# Substitutions in a minibinder against an enamine/imine deaminase

The target was a Pseudomonadota enamine/imine deaminase, from a family that hydrolyses reactive intermediates of amino acid metabolism.

Target sequence: MTAKIRITSPHVAEAAPGLWSNCLQVGDSLYLSGLTSRANDGNTIDGADEYEQSRVIFTKIKHLVEAAGGHIDDVVTLTVFVTRMSGNQGVWRARREFFSGDFPACALVEVTSLAKPEILVEIQGQARLGASSAKPR

The site consisted mostly of loops, including the stretch from Ile5 to Pro17, together with a helix end at Ala67 and Ala68 and the turn at Gly69. A 77-residue minibinder faced it with two helices.

Starting binder sequence: SDGLTEEEREAAIEFVYYQMKLAAERMEQLKKTIKEKEEAGDDSDYEQSRLKALKKVLGEFKEYYQALLARYIELLQ

Modelled complex:
Amino acid sequence: MTAKIRITSPHVAEAAPGLWSNCLQVGDSLYLSGLTSRANDGNTIDGADEYEQSRVIFTKIKHLVEAAGGHIDDVVTLTVFVTRMSGNQGVWRARREFFSGDFPACALVEVTSLAKPEILVEIQGQARLGASSAKPR
Amino acid sequence: SDGLTEEEREAAIEFVYYQMKLAAERMEQLKKTIKEKEEAGDDSDYEQSRLKALKKVLGEFKEYYQALLARYIELLQ
Repeated sequence: MTAKIRITSPHVAEAAPGLWSNCLQVGDSLYLSGLTSRANDGNTIDGADEYEQSRVIFTKIKHLVEAAGGHIDDVVTLTVFVTRMSGNQGVWRARREFFSGDFPACALVEVTSLAKPEILVEIQGQARLGASSAKPR
Repeated sequence: SDGLTEEEREAAIEFVYYQMKLAAERMEQLKKTIKEKEEAGDDSDYEQSRLKALKKVLGEFKEYYQALLARYIELLQ
């Protein structure tokens, strides 16, 4: 049995007390909340389309995984929520900019809405520290 | 006079204080983890790369904490 450890990054703002953790570590597993392109001011949604919003989200995932001592290619699963299926190509384009080798297992689904109308994409994931033989690039 | 209402200033103070608390707690966790890994002495490429990443993040938190502290002091003026 290993303790649940909250992972935070100086580059990714945390939610207010009592809401959620962006990332929890249990053993070598990382559990990432569904993240959006919400700016660190806690209000603004960055990015005008699914590509731009997904780039912000993958940047947050990268920062959180690195804060645990891992590498972005340690991500093993992603679940992507979009409000329009036509935006899926933007998400895939952003994903190509962050992952190498065998990309994470993934589902992308369309939902009626996310927390704010400006939010077009939300991405939840899991990583396993050491899952890749990542070296500095 | 920073353009904030009294209510906005009070909310900003609480937010910054909370971020400082989280940063301090994470830095303490990082120092402990780094010490334990150094004492374990695992020289594998993977473990050395992970140790380097953790030390880099600890340095980034030190800078972040100083920025938060400066903002906190400014808000109290």

All structures and binding outcomes described here came from computational prediction, and none was measured. Each trial altered the best design so far and was compared with it, and only improvements were carried forward.

## Trial 1: leucine 54 to isoleucine

With leucine 54 changed to isoleucine, the binder ranked far worse. In its second helix, Leu54 had rested against target Ala68 and Gly69, whereas the variant had no reliable docking arrangement. Isoleucine branches nearer the backbone, which may have fitted this turn poorly.

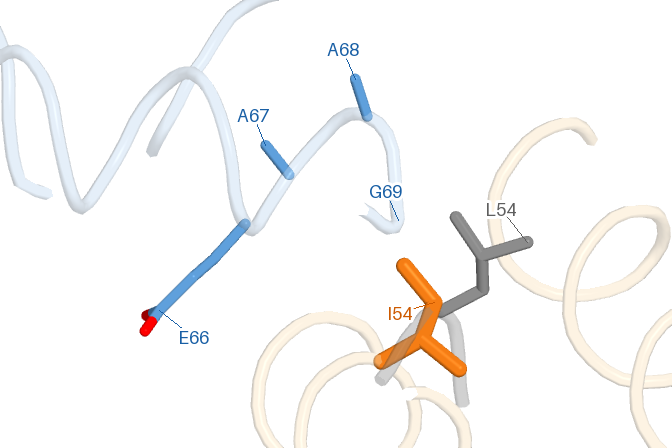
Leucine 54 to isoleucine beside target Ala68 and Gly69, with the old side chain gray, the new one orange and target residues blue. Each close-up shows one of several predicted models, with close polar atoms joined by dashes; only those that persist from model to model count as bonds in the text.

## Trial 2: leucine 22 to glutamine

Substituting leucine 22 to glutamine left predicted affinity about the same. Leu22, in the first helix, had lain against target Arg6 and Glu14, while glutamine only grazed Arg6. New contacts elsewhere, including binder Gln29 with target Ile5, may have offset the loss.

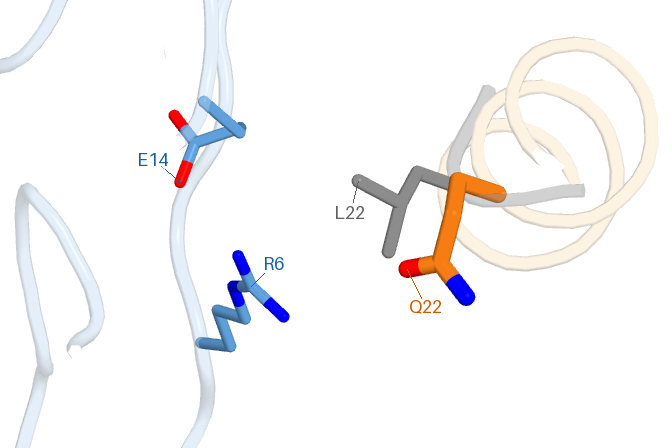
Leucine 22 to glutamine, with target Arg6 and Glu14.

## Trial 3: phenylalanine 61 to aspartate

Predicted affinity decreased sharply when phenylalanine 61 went to aspartate. The ring, on the second helix, had covered target Thr8, Ser9 and Pro10, and without it no dependable complex emerged. A short, charged side chain was probably costly to bury against this loop.

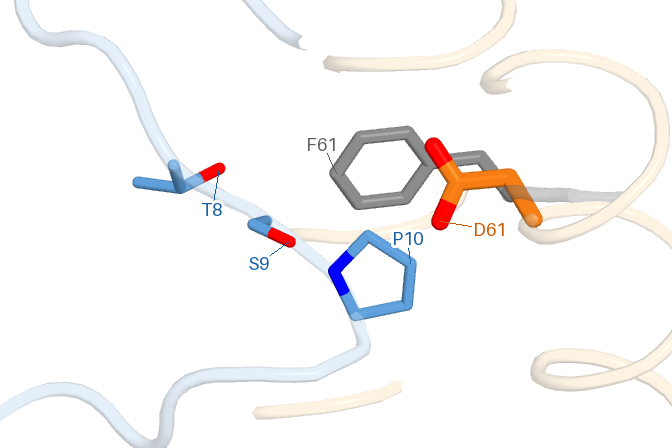
Phenylalanine 61 to aspartate, with target Thr8, Ser9 and Pro10.

## Trial 4: arginine 50 to glutamine

The substitution of arginine 50 to glutamine scored far above the starting design and was kept. From the second helix, Arg50 had formed a salt bridge with target Asp28 and a hydrogen bond to the Ala68 backbone. Glutamine simply packed against target Gly69, while binder Phe15 gained contact with target Asp41 and Gly42. Exposed salt bridges often contribute little, and the shorter, neutral residue may have let both helices settle better.

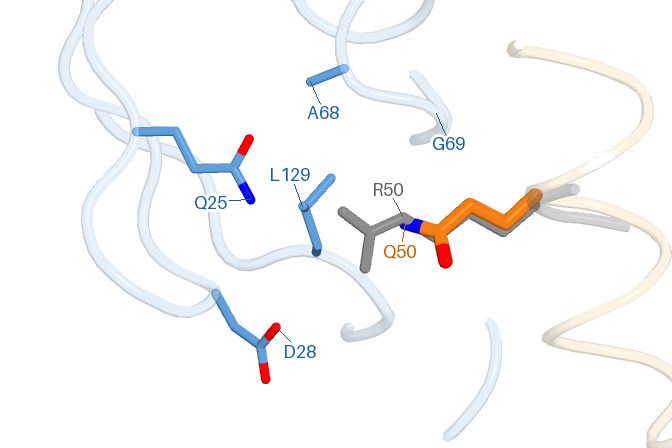
Arginine 50 to glutamine, with target Asp28, Ala68 and Gly69.

## Trial 5: leucine 22 to phenylalanine

Changing leucine 22 to phenylalanine increased predicted affinity, and this substitution joined Gln50. The ring retained leucine's contacts with target Arg6 and Glu14 and also reached Pro17. Aromatic rings pack well against proline, which plausibly outweighed the loss of a hydrogen bond from binder Tyr18 to target Arg6.

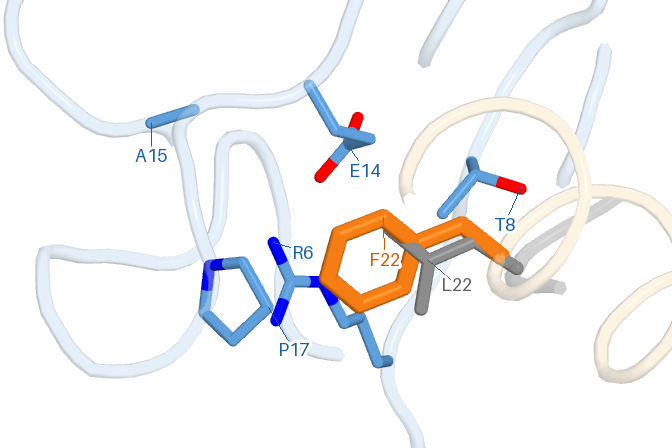
Leucine 22 to phenylalanine, with target Arg6, Glu14 and Pro17.

## Trial 6: phenylalanine 61 to tyrosine

The variant taking phenylalanine 61 to tyrosine was predicted to bind much more weakly. Tyrosine still covered target Thr8, Ser9 and Pro10, and it added hydrogen bonds to Thr8 and the loop backbone. These contacts did not explain the decline, a reminder that extra hydrogen bonds need not improve a design.

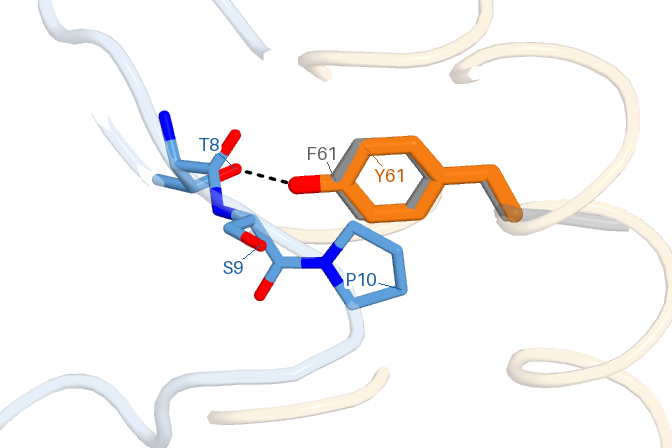
Phenylalanine 61 to tyrosine, with target Thr8, Ser9 and Pro10.

## Trial 7: arginine 26 to valine and alanine 53 to arginine

Together, arginine 26 to valine and alanine 53 to arginine ranked far worse. Arg26, in the first helix, had hydrogen-bonded to the backbone of target Ala67, and Ala53, in the second, had touched Gly69. The variant could not be placed reliably. Valine's inability to make that bond or crowding by the new arginine could have been responsible.

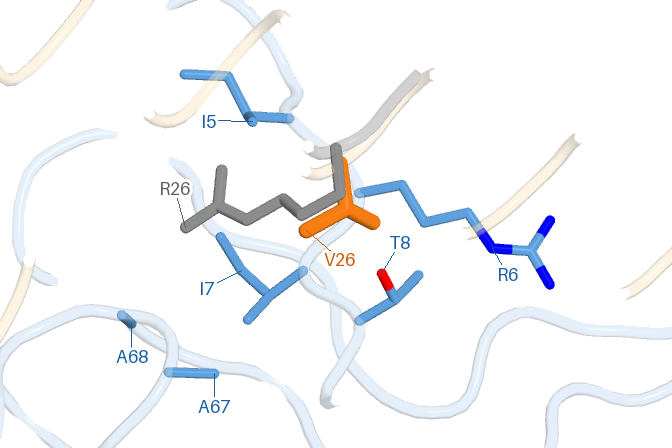
Arginine 26 to valine, overlaid on the earlier design's pose, with target Ile7, Ala67 and Ala68.

## Trial 8: glutamine 19 to isoleucine and serine 49 to phenylalanine

Pairing glutamine 19 to isoleucine with serine 49 to phenylalanine greatly decreased predicted affinity. Gln19, in the first helix, had touched target Ala13 and hydrogen-bonded to the Glu14 backbone, while Ser49, in the second, had no consistent partner. Docking became uncertain. Isoleucine could not supply that bond, although the added ring may also have interfered.

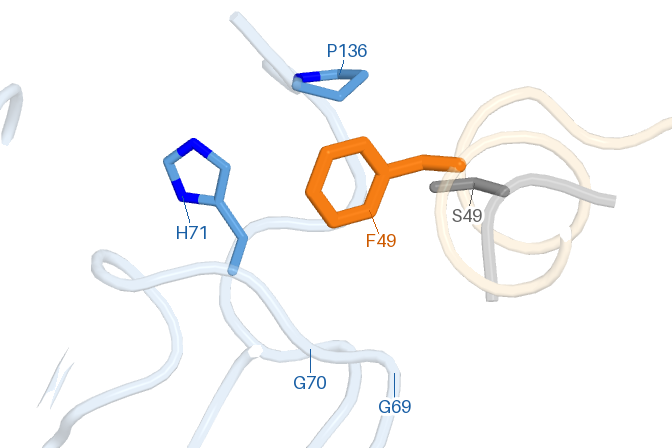
Serine 49 to phenylalanine, with target Gly69, Gly70, His71 and Pro136.

## Trial 9: phenylalanine 61 to glutamine

A change from phenylalanine 61 to glutamine scored about level with the best design so far. Glutamine covered less of the target loop, but kept Pro10 and hydrogen-bonded to Thr8. The second helix also traded some contacts at target Ala68 and Gly69 for others at Lys135 and Pro136. A ring was apparently not essential here.

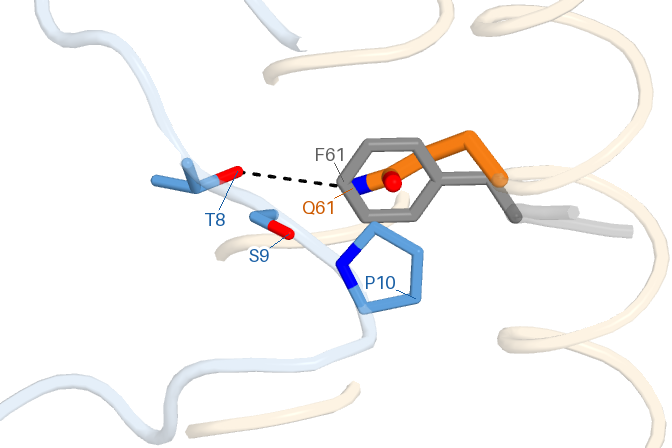
Phenylalanine 61 to glutamine, with target Thr8, Ser9 and Pro10.

## Trial 10: phenylalanine 15 to lysine and tyrosine 64 to isoleucine

The design combining phenylalanine 15 to lysine and tyrosine 64 to isoleucine ranked much worse. Phe15, in the first helix, had lain against target Asn40, Asp41 and Gly42, and Tyr64, in the second, against Pro10. With both rings gone there was no convincing complex, and either loss could have mattered.

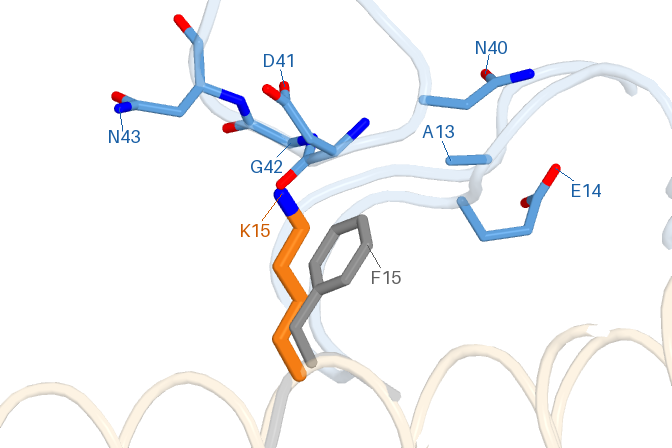
Phenylalanine 15 to lysine, overlaid on the earlier design's pose, with target Asn40, Asp41 and Gly42.

## Trial 11: tyrosine 64 to valine

Predicted affinity was essentially unchanged by tyrosine 64 to valine. Valine still touched target Pro10, and binder Val57 now did too. A small hydrophobic residue seemed sufficient, which pointed toward Phe15 as the costlier loss in the previous trial without proving it.

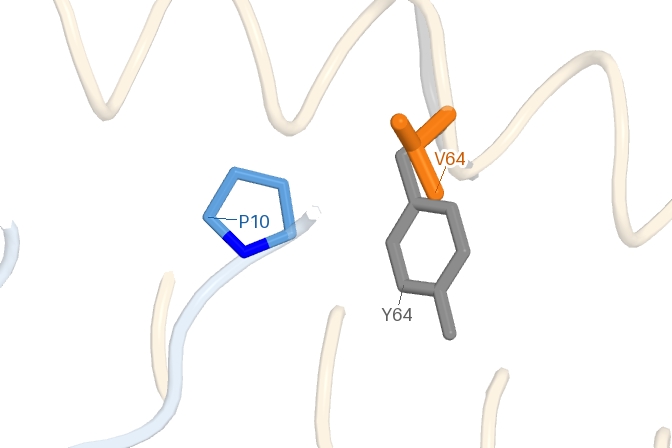
Tyrosine 64 to valine, with target Pro10.

## Trial 12: alanine 53 to glutamine and phenylalanine 61 to histidine

With alanine 53 to glutamine and phenylalanine 61 to histidine, the binder was predicted to bind more tightly, and both were carried forward. Gln53 kept alanine's contact with target Gly69 and added hydrogen bonds to the backbone of Glu66 and Gly70. His61 gave up packing on target Thr8 and Ser9 but stayed on Pro10 and hydrogen-bonded to Thr8, including its backbone. Both offered polar partners to exposed backbone, though neither could be credited separately.

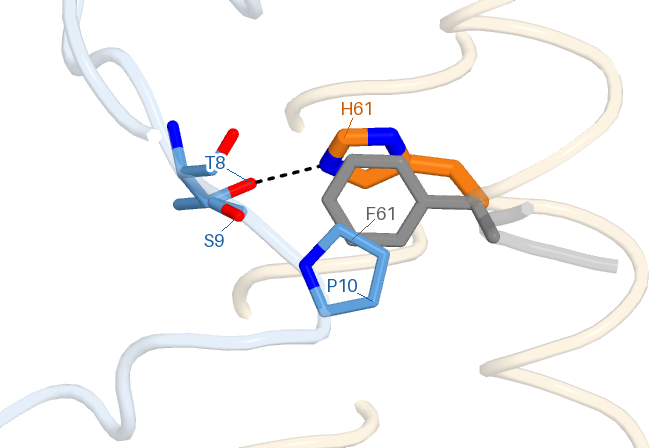
Phenylalanine 61 to histidine, with target Thr8, Ser9 and Pro10.

## Trial 13: glutamate 60 to valine

Taking glutamate 60 to valine produced a design that scored below the best design so far. Glu60, in the second helix, had only brushed target Pro10. Valine packed against that proline, but binder His61 lost it, and binder Phe15 lost target Asp41. The new contact may have come at the expense of more useful ones.

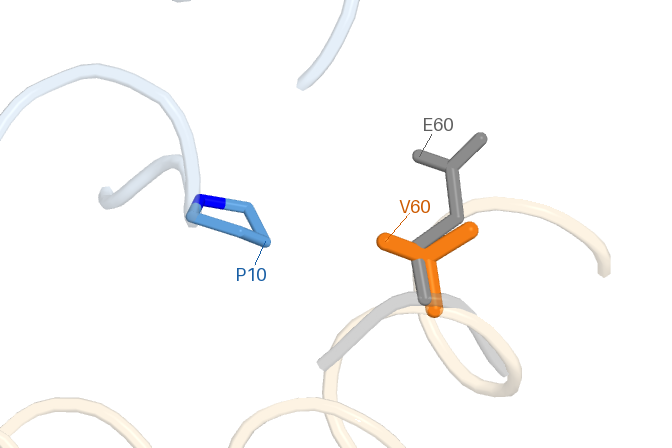
Glutamate 60 to valine, with target Pro10.

## Trial 14: glutamine 29 to arginine and glutamate 60 to arginine

Predicted affinity decreased steeply with glutamine 29 to arginine and glutamate 60 to arginine. Gln29, in the first helix, had rested on target Ile5, and Glu60 had grazed Pro10. The variant found no trustworthy pose. Added positive charge near target Lys4 and Arg6 was one possible cause, though neither substitution was tested alone.

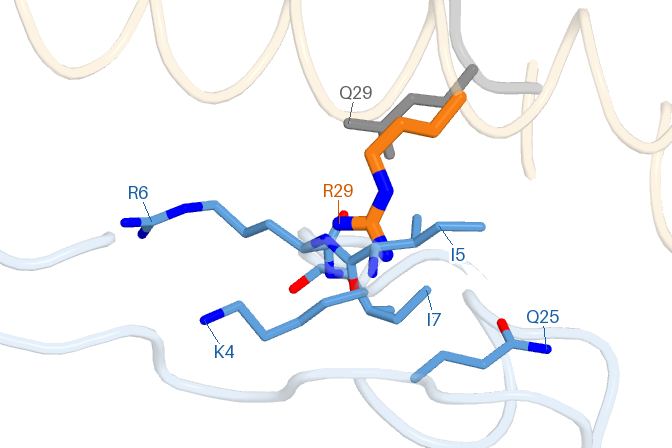
Glutamine 29 to arginine, overlaid on the earlier design's pose, with target Lys4, Ile5 and Arg6.

## Trial 15: glutamine 29 to valine

The substitution of glutamine 29 to valine ranked about the same. Valine preserved the contact with target Ile5, suggesting that the amide was dispensable. Binder Tyr46 lost its hydrogen bond to the backbone of target Gly130 without evident net cost.

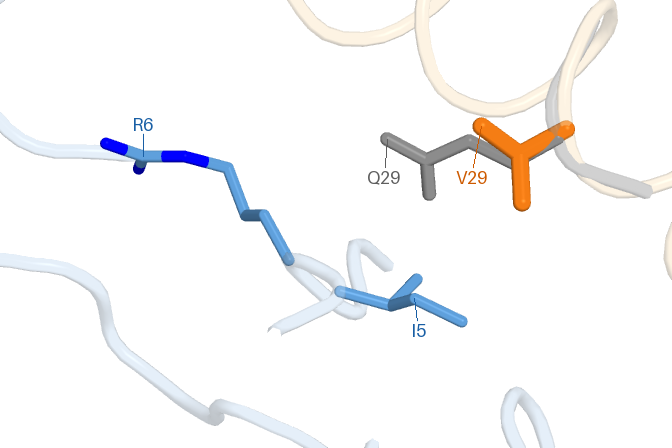
Glutamine 29 to valine, with target Ile5 and Arg6.

## Trial 16: glutamine 53 to glutamate and histidine 61 to glutamate

Introducing glutamine 53 to glutamate and histidine 61 to glutamate left the binder predicted to bind far more weakly, with no credible placement. The old residues had hydrogen-bonded to target backbone, Gln53 at Glu66 and Gly70, and His61 at Thr8. Charged glutamate cannot donate hydrogen bonds to carbonyls, so it may have suited neither position.

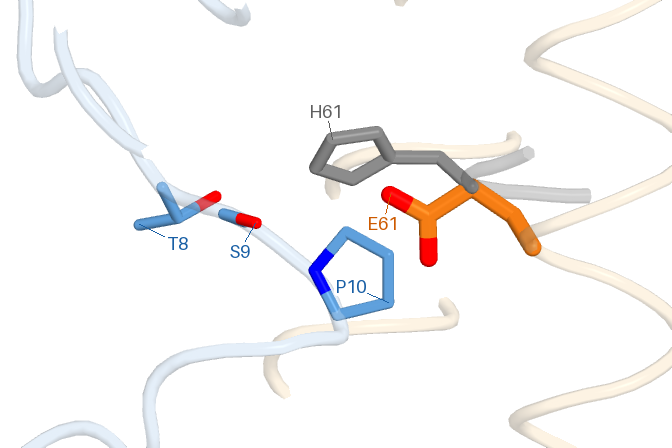
Histidine 61 to glutamate, with target Thr8, Ser9 and Pro10.

## Trial 17: phenylalanine 22 to histidine and arginine 26 to lysine

Phenylalanine 22 to histidine, together with arginine 26 to lysine, scored far below the best design so far. Phe22 had spanned target Arg6, Glu14 and Pro17, while Arg26 touched Ile7 and bonded to the Ala67 backbone. No reliable pose remained. Histidine is smaller and more polar, and lysine lacks arginine's flat guanidinium group, so either could have disturbed the fit.

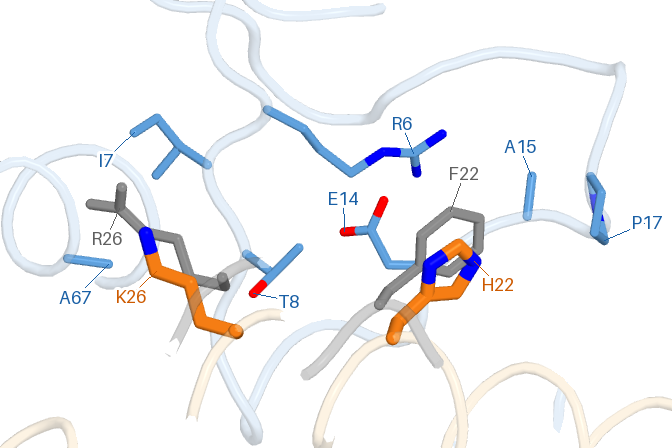
Phenylalanine 22 to histidine and arginine 26 to lysine, with target Arg6, Ile7, Glu14, Pro17 and Ala67.

## Trial 18: glutamine 19 to lysine

The binder ranked far worse with glutamine 19 changed to lysine. Glutamine had packed against target Ala13 and Glu14 and bonded to the Glu14 backbone. Lysine made no lasting contact despite the nearby negative charge, and binder Phe15 lost target Asp41 and Gly42. The amide probably helped hold this part of the helix in place.

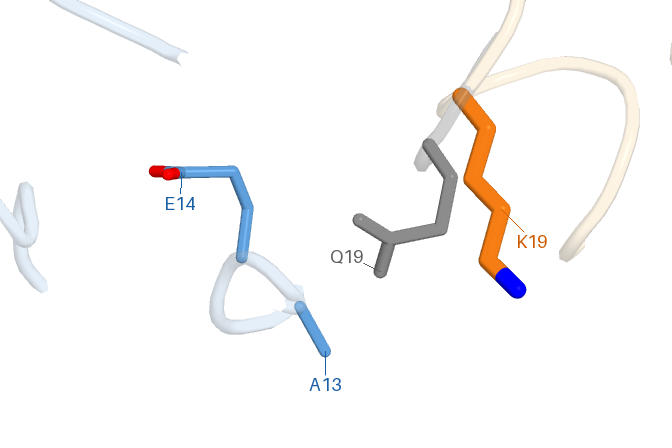
Glutamine 19 to lysine, with target Ala13 and Glu14.

## Trial 19: phenylalanine 15 to valine and phenylalanine 22 to methionine

A large decrease in predicted affinity followed phenylalanine 15 to valine and phenylalanine 22 to methionine. Val15 lost the ring's contacts with target Ala13, Asp41 and Gly42, and Met22 kept Glu14 but not Arg6 or Pro17. Binder Gln19 also lost its backbone hydrogen bond, suggesting that these first-helix contacts depended on one another.

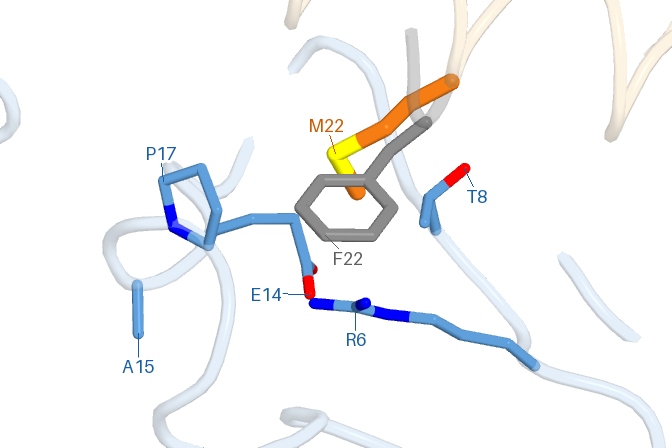
Phenylalanine 22 to methionine, with target Arg6, Glu14 and Pro17.

## The final design

The best design overall came from trial 12 and carried Phe22, Gln50, Gln53 and His61. It ranked far better than the start, and its interface was predicted with confidence.

Final binder sequence: SDGLTEEEREAAIEFVYYQMKFAAERMEQLKKTIKEKEEAGDDSDYEQSQLKQLKKVLGEHKEYYQALLARYIELLQ

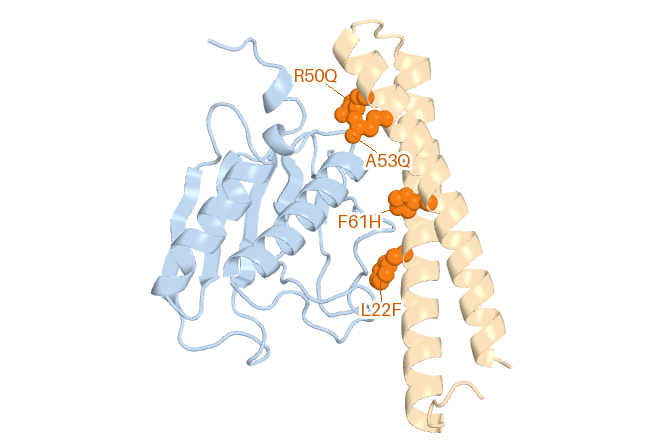
The final complex, with the target pale blue, the binder pale orange and side chains that differ from the start as orange spheres.

## What this target wants from a binder

On the binder's first helix, the predictions favored phenylalanine at 22 against target Arg6, Glu14 and Pro17, and glutamine at 19 for the Glu14 backbone. Binder Phe15, beside target Asp41 and Gly42, and binder Arg26, bonded to target Ala67, also appeared worth keeping, though they were only replaced in paired substitutions.

On the second helix, they favored leucine at 54 and glutamine rather than arginine at 50, both against target Gly69. Binder Gln53 and His61 were favored as a pair, each bonding to target backbone. Positions 29 and 64 tolerated valine.

The predictions disfavored aspartate or tyrosine at binder position 61, isoleucine at 54, lysine at 19 and valine at 60, as well as paired glutamates at 53 and 61 or paired arginines at 29 and 60. Overall, they favored close packing on the target's loops and well-placed neutral hydrogen-bond donors over newly added charge.